Shaping an antibody interface against a DUF6626 family protein

The starting design is an antibody Fv, with a heavy chain (HC) and a light chain (LC), set against a DUF6626 family protein from Azospirillum. Every structure here is a prediction, and every binding outcome is computed from those structures rather than measured.

Target sequence, possibly a single domain: MIAVKTYNILLNVGVCSTQAEFSRNWLGASDRYFSFLLATGRDPHMTALMGLAARLERLTDHLSIDTRFTKQAQIFSNLVDEMWDHMRARAVATTPKRRGGKSTQDALPAARPRSAACTTA

Starting design: VH: EVQLVQSGAELKKPGESLKISCKASGYSFTSLIIVWVRQMPGEGLEWMGSILFGDDLKRYSLSFEGRVTFSVDKSTTTAYLQWSSLKVSDSAIYYCARGIQHGPFETESSPWGQGTLVTVSS VL: DIVMTQSPSSLSASVGDRVTITCRASQSVSKYLNWYQQKPGKAPKVLIYAADKLQSGIPSRFSGSGSGSHFTLTISSLQPEDFATYYCQESHLLLRSTFGQGTKVEIK

Backbone model:
């Protein structure tokens, strides 16, 4: 989703022309990677998202002084924020718990209904 | 005053490499766009591609992708156009130009270099 | 890709004539159309940018108009130094530029 919106706006600015180019130059991946993501509905891997966010930040700096692309610069700024939020949420979801303090847990039922006395660790 | 000064005329043989330059005079150009233009003898202006100074962001026209390479040197404010293997059909005048800037500090100037004549003959 | 088509390809005119050159884009370029003048053996120079803005140092007999896909360059009273080739160029995208094929203005 984020990658699709980003791709379409890069086309409209004129810095990207094809899905293969987006895969190589913006996602840092093989020519078919973006078309693979479209076909499977999968998210880009974290390294590709980080690279995309960094490249968009630099482009946004150039666009912000160009009246032709004021709207696109704002949209990209918001997308970069969304990318970092998405990456943070995804990293938490794939990391075994903390510890915050708690041991493991049998897999998923960490959300036991009783809030067990919250013990600070 | 901004000026673009290009390197001198070149006489080359087919298969040779070539790198020509376009030096921006005296100023830092952090958001400068350089446009490369070919003019074949007796023909019109043909966009070859553009490069944004200070970034690896560049676009080639389909006719030139894979045929030429653009690069920049920020410390000397110089842009380069390069062929790895010249053909006779590369014989032309090559211009660099400053892309027109659209912003609150309107275009100060949009100069063109004087052109570099490249002649490729066996 | 955008195709830029100029009309006419050439014209003959006399000093003092009003000259009109048109440029059509195959899709909208908003107001991001520029006009250039090129004399034999010289680099092109900007006359008009953003459809209707006169570049500093260019005589006021040159004017531009239009937006979207249809644009006009007008020379209100042709002077001897105005015999040249004129090009339109779209620049509505960041790193892309497309030139029209040119219009040669010759002395009658």
């Amino acid at each position: 989703m984020i990658a699709v919106k980003t791709y379409n706006i890069l086309l409209n600015v004129g810095v990207c022309s094809t899905q293969a180019e987006f895969s190589r130059n913006w996602l840092g991946a093989s020519d078919r990677y973006f078309s693979f993501l479209l076909a499977t509905g999968r998210d880009p891997h974290m390294t590709a998202l980080m690279g995309l966010a960094a490249r968009l930040e630099r482009l946004t700096d150039h666009l912000s002084i160009d009246t032709r692309f004021t709207k696109q610069a704002q949209i990209f700024s918001n997308l970069v924020d969304e990318m970092w939020d998405h990456m943070r949420a995804r990293a938490v979801a794939t990391t075994p718990k903390r510890r915050g303090g708690k041991s493991t847990q049998d897999a998923l039922p960490a959300a036991r209904p009783r809030s067990a006395a919250c013990t600070t660790a | 005053e901004v000026q673009l000064v290009q390197s001198g005329a070149e006489l080359k043989k087919p298969g040779e490499s070539l790198k020509i330059s376009c030096k921006a005079s005296g100023y830092s150009f952090t958001s400068l766009i350089i446009v490369w233009v070919r003019q074949m003898p007796g023909e019109g202006l043909e966009w070859m591609g553009s490069i944004l100074f200070g970034d690896d962001l560049k676009r080639y026209s389909l006719s030139f992708e894979g045929r030429v390479t653009f690069s920049v040197d920020k410390s000397t404010t110089t842009a380069y156009l390069q062929w790895s293997s010249l053909k006779v059909s590369d014989s032309a005048i090559y211009y660099c130009a400053r892309g027109i800037q659209h912003g609150p500090f309107e275009t100060e100037s949009s100069p063109w270099g004087q052109g570099t004549l490249v002649t490729v003959s066996s | 890709d955008i195709v830029m088509t100029q009309s006419p390809s050439s014209l003959s005119a006399s000093v003092g004539d009003r000259v009109t050159i048109t440029c059509r884009a195959s899709q909208s370029v908003s107001k991001y159309l520029n006009w250039y003048q090129q004399k034999p053996g010289k680099a092109p120079k900007v006359l008009i940018y953003a459809a209707d803005k006169l570049q500093s140092g260019i005589p006021s007999r040159f004017s531009g108009s239009g937006s979207g896909s249809h644009f006009t360059l007008t020379i209100s009273s042709l002077q001897p130094e105005d015999f040249a080739t004129y090009y339109c160029q779209e620049s509505h995208l960041l790193l892309r530029s497309t030139f029209g094929q040119g219009t040669k203005v010759e002395i009658k």

Numbering is sequential along each chain, and residues without HC or LC are the target's. In CDR-H2, HC Leu52 and HC Asp55 meet the helix bearing Arg58 and His62, while HC Leu57 and HC Arg59 cover Val15. In CDR-L3, LC Leu93 and LC Leu94 lie against Val13. HC His102 and LC Tyr32 pack on Arg68. Each mutant is compared with the template, the best design so far.

What does HC Asp55→Met do? It is predicted to improve binding. The aspartate's salt bridge to Arg58 and hydrogen bond to His62 give way to packing on Arg58 and Leu59, and the HC Gly54 backbone gains a hydrogen bond to Arg58. Nonpolar contact seems worth more here than the charge pair. This mutant becomes the template.

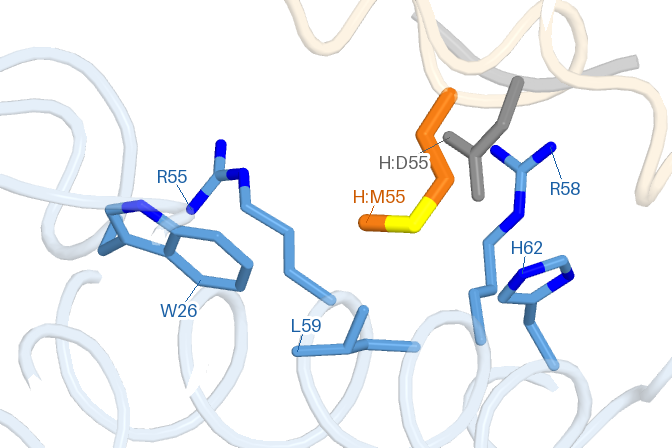
HC Asp55→Met near Arg58, Leu59 and His62, with the old side chain gray, the new one orange and target residues blue. Each close-up shows one of several predicted models, with close polar atoms joined by dashes; a bond that most other predictions lack is treated as absent in the text.

How does LC Leu95→Ile fare? Predicted affinity decreases sharply. The leucine only grazes Gly14 and Val15; the isoleucine grazes just Gly14, and the pose shifts. Such faint contacts hardly explain the loss, though branching next to the backbone may disturb CDR-L3. Leucine stays.

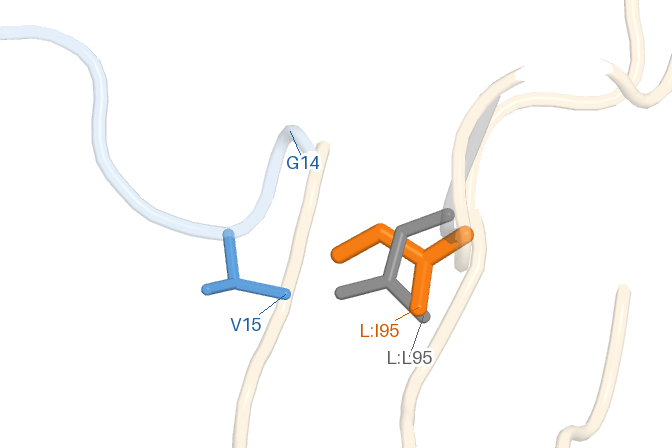
LC Leu95→Ile beside Gly14 and Val15.

What comes of LC Leu93→Tyr? Predicted affinity is essentially unchanged. The ring keeps the packing on Val13 and Gly14 and reaches Asn12, but a backbone hydrogen bond to Arg68 disappears. Gain and loss may cancel, and the template stands.

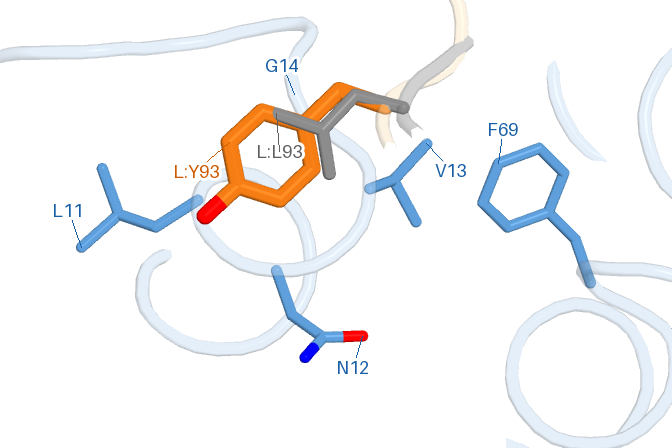
LC Leu93→Tyr with Asn12, Val13 and Gly14.

What about HC Thr30→Tyr/LC Tyr32→Ile? The pair is computed to be unfavorable and is dropped. HC Tyr30 packs on His62, where threonine had no steady contact, and LC Ile32 still touches Arg68. Isoleucine may cover arginine less well than a flat ring does, but the two effects cannot be separated.

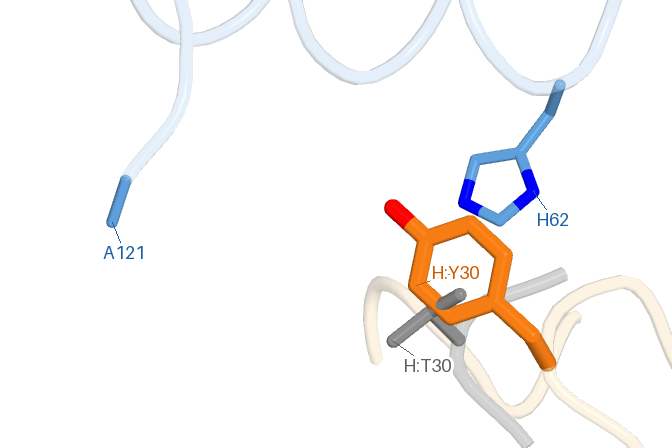
HC Thr30→Tyr near His62.

Where does LC Tyr32→Arg lead? This mutant is expected to be a weaker binder. The new arginine still packs on Arg68 and hydrogen-bonds to its backbone, and the HC Ile100 backbone also bonds to Arg68. Losing the ring and pairing two positive charges plausibly outweighs those additions. Tyrosine stays.

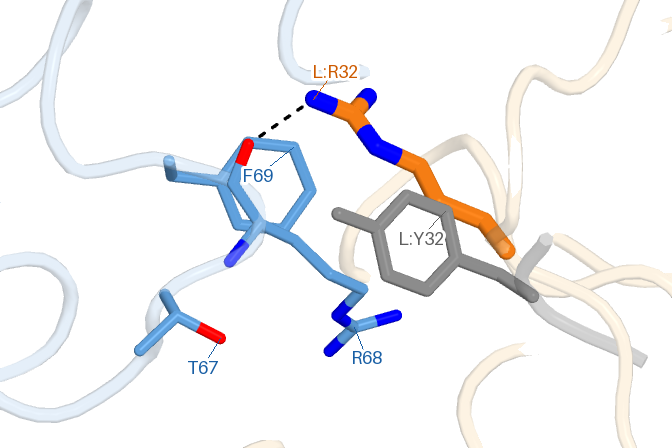
LC Tyr32→Arg beside Thr67, Arg68 and Phe69.

How does HC Arg59→Leu/LC His92→Tyr turn out? It is predicted to impair binding severely and is discarded. In the template, HC Arg59 packs on Val15 and Cys16, hydrogen-bonds to Ser17 and forms a salt bridge with Glu21, while LC His92 just brushes Arg68 and Phe69. The mutant cannot be placed reliably on the target, so its contacts are unknown and neither mutation can be singled out.

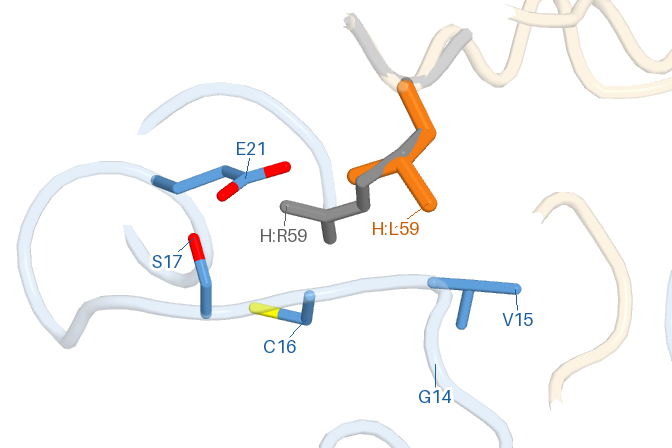
HC Arg59→Leu laid onto the template's pose, near Val15, Cys16, Ser17 and Glu21.

What follows from HC Gly54→Trp/HC Gly103→Gln? The pair is computed to be roughly neutral. HC Trp54 makes the same backbone hydrogen bond to Arg58 as glycine, and HC Gln103 likewise only skims Ile65 and Thr67. HC Pro104 gains packing on Thr67 and LC Leu95 on Val15, but the new side chains find little to hold. Neither is kept.

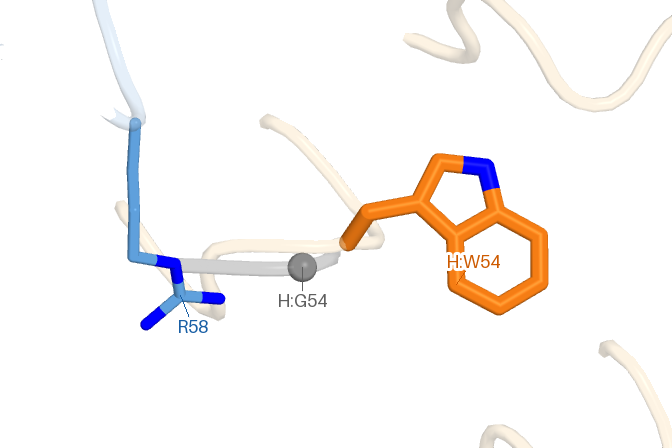
HC Gly54→Trp next to Arg58.

What happens with HC Ser31→Gln/LC Leu94→Phe? Predicted affinity increases. Serine hardly reached His62, whereas the longer glutamine hydrogen-bonds to it and packs on Ile65. LC Phe94 retains the backbone pairing with Val13 and the packing on Val13, Val15, Leu63 and Phe69, trades His62 for Leu59, and adds a backbone hydrogen bond to Arg68. The ring may fill this hydrophobic patch better, though either mutation could be responsible. Both enter the template.

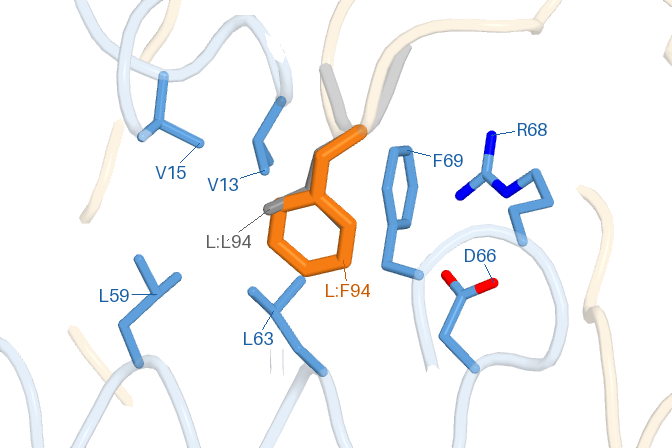
LC Leu94→Phe among Val13, Val15, Leu59, Leu63 and Phe69.

What is the effect of HC Gly54→Glu/HC Arg59→Tyr/HC Pro104→Asp? The combination is computed to be favorable. Where glycine offered only its backbone, HC Glu54 forms a salt bridge with Arg58 and both hydrogen-bonds to and packs on His62. HC Tyr59 gives up arginine's hydrogen bonds and its salt bridge to Glu21, lying instead along Gly14 to Ser17. HC Asp104 has no steady contact, where proline grazed Ile65. LC Leu95 also gains backbone pairing with Gly14 and packing on Val15. The credit cannot be divided from this mutant alone, and all three are carried forward.

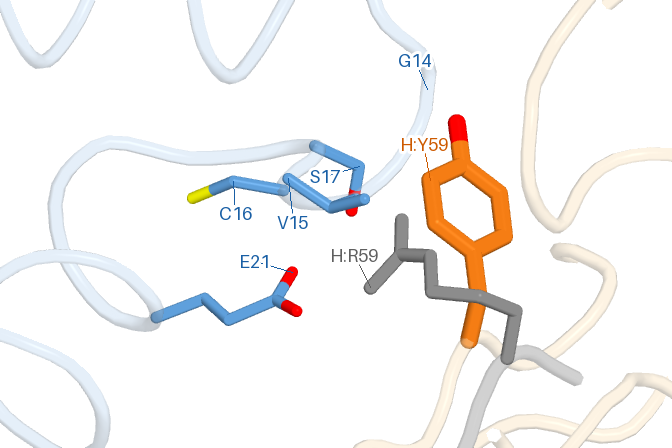
HC Arg59→Tyr along Gly14 to Ser17, with Glu21 also shown.

How does the template respond to HC Glu54→Leu? The mutant is expected to be a much weaker binder. Leucine makes only a backbone hydrogen bond to Arg58, losing the salt bridge and the hold on His62. Other residues pick up His62, but HC Thr30 and HC Met55 let go of it, and LC Leu93 loses its bond to Arg68. This suggests that the glutamate organizes this part of the interface, so it stays.

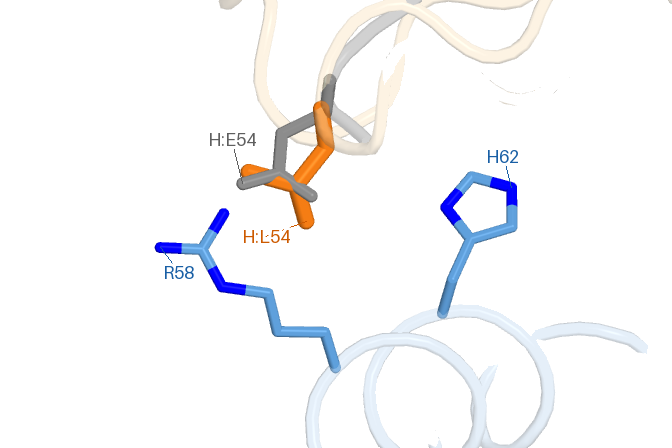
HC Glu54→Leu beside Arg58 and His62.

What does HC Thr30→Ala bring? Predicted affinity stays about level. Threonine's backbone hydrogen bond to His62 fades to a glancing contact, so that bond apparently contributes little. The template is unchanged.

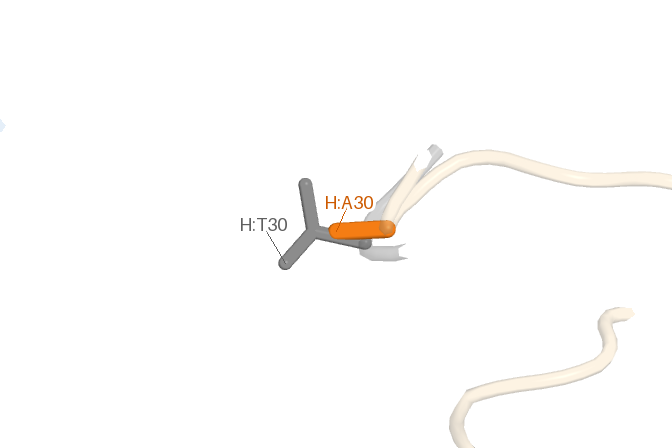
HC Thr30→Ala, with no target residue close enough to draw.

How about HC Thr30→Arg/LC Leu95→Ile? Together they are predicted to impair binding and are set aside. HC Arg30 keeps the backbone bond to His62. LC Ile95 still packs on Val15 but loses the backbone pairing with Gly14. Despite some new contacts elsewhere, HC Glu54 releases His62 and HC Met55 releases Leu59. The isoleucine is the likelier cause, given its earlier result alone, though the arginine may contribute.

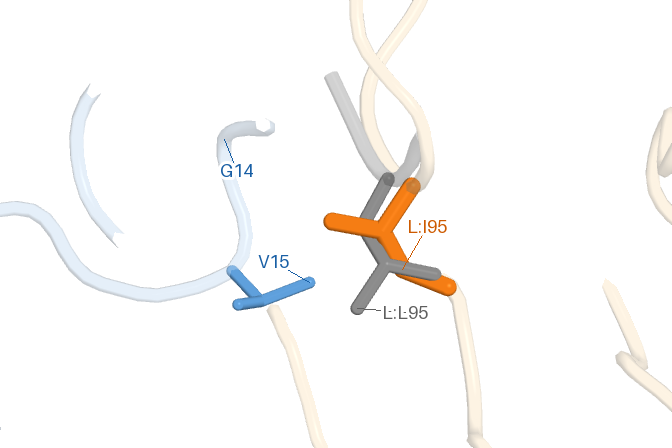
LC Leu95→Ile near Gly14 and Val15.

What results from HC Leu52→Val? Predicted affinity decreases. Both side chains pack on His62, and LC Phe94 now touches it too, so the contacts give no clear reason. The shorter valine may simply fit less snugly. Leucine is retained.

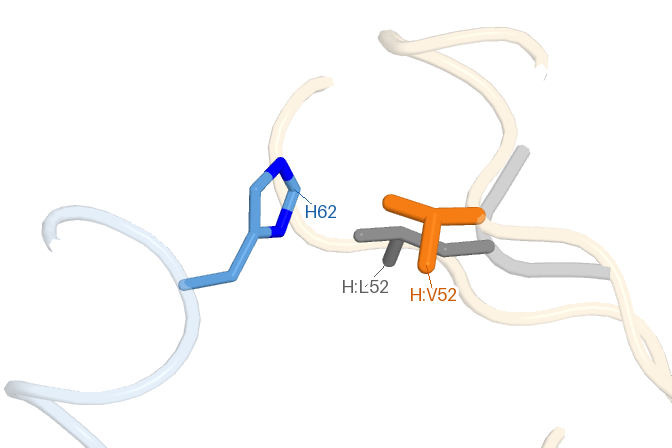
HC Leu52→Val against His62.

What do we get from LC Tyr32→Phe/LC Arg96→Leu? The pair is computed to be strongly unfavorable. LC Phe32 still packs on Arg68, and LC Leu96 packs on Gly14, which the arginine only brushed. New hydrogen bonds form to Asp66 and Arg68, but LC Leu93 comes away from Val13 and Gly14, and HC Thr30 loses its bond to His62. The missing hydroxyl, the missing charge or both may unsettle the loops. The template stands.

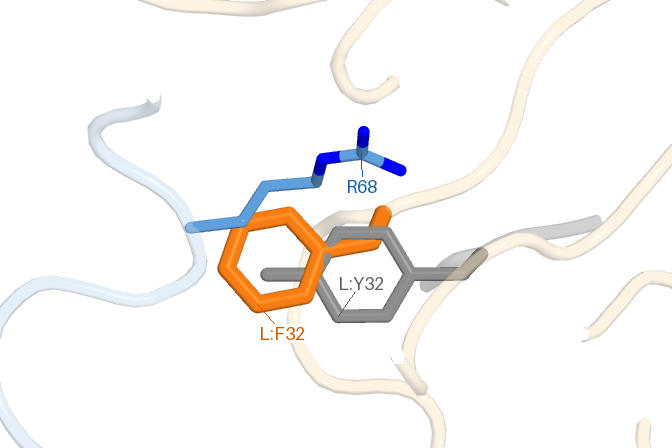
LC Tyr32→Phe beside Arg68.

The best design therefore carries HC Ser31→Gln/Gly54→Glu/Asp55→Met/Arg59→Tyr/Pro104→Asp and LC Leu94→Phe. It is expected to be a much stronger binder than the start, and its interface is modelled with confidence.

Final design: VH: EVQLVQSGAELKKPGESLKISCKASGYSFTQLIIVWVRQMPGEGLEWMGSILFEMDLKYYSLSFEGRVTFSVDKSTTTAYLQWSSLKVSDSAIYYCARGIQHGDFETESSPWGQGTLVTVSS VL: DIVMTQSPSSLSASVGDRVTITCRASQSVSKYLNWYQQKPGKAPKVLIYAADKLQSGIPSRFSGSGSGSHFTLTISSLQPEDFATYYCQESHLFLRSTFGQGTKVEIK

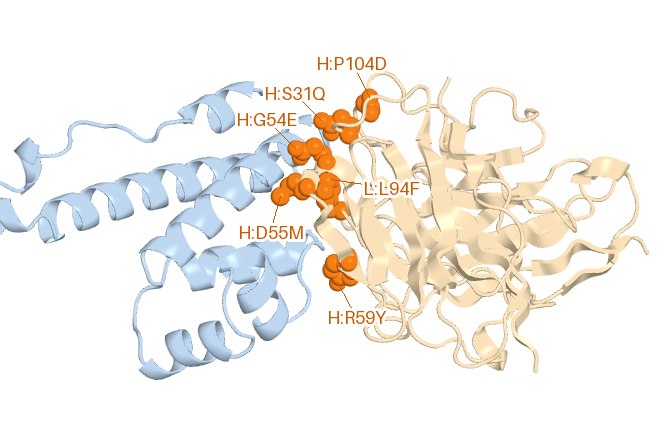
The whole final complex, with the target pale blue, the binder pale orange and the side chains that differ from the start as orange spheres.

What does this target want? At Arg58, Leu59 and His62, the predictions favor an acidic side chain at HC 54, flexible nonpolar methionine at HC 55 and leucine at HC 52. Around Val13 and Val15, they favor hydrophobic cover from HC Leu57, LC Leu93 and LC Leu95, with backbone pairing from CDR-L3. Aromatic rings at LC 94 and HC 59 also suit this surface, although each arrived alongside other mutations, and the salt bridge to Glu21 appears dispensable. Arg68 is best served by LC Tyr32, supported by HC His102 and the CDR-L3 backbone.

The predictions argue against isoleucine at LC 95, valine at HC 52, leucine in place of HC Glu54, and a positive charge at LC 32 facing Arg68. They tolerate alanine at HC 30 and tyrosine at LC 93, but reward neither.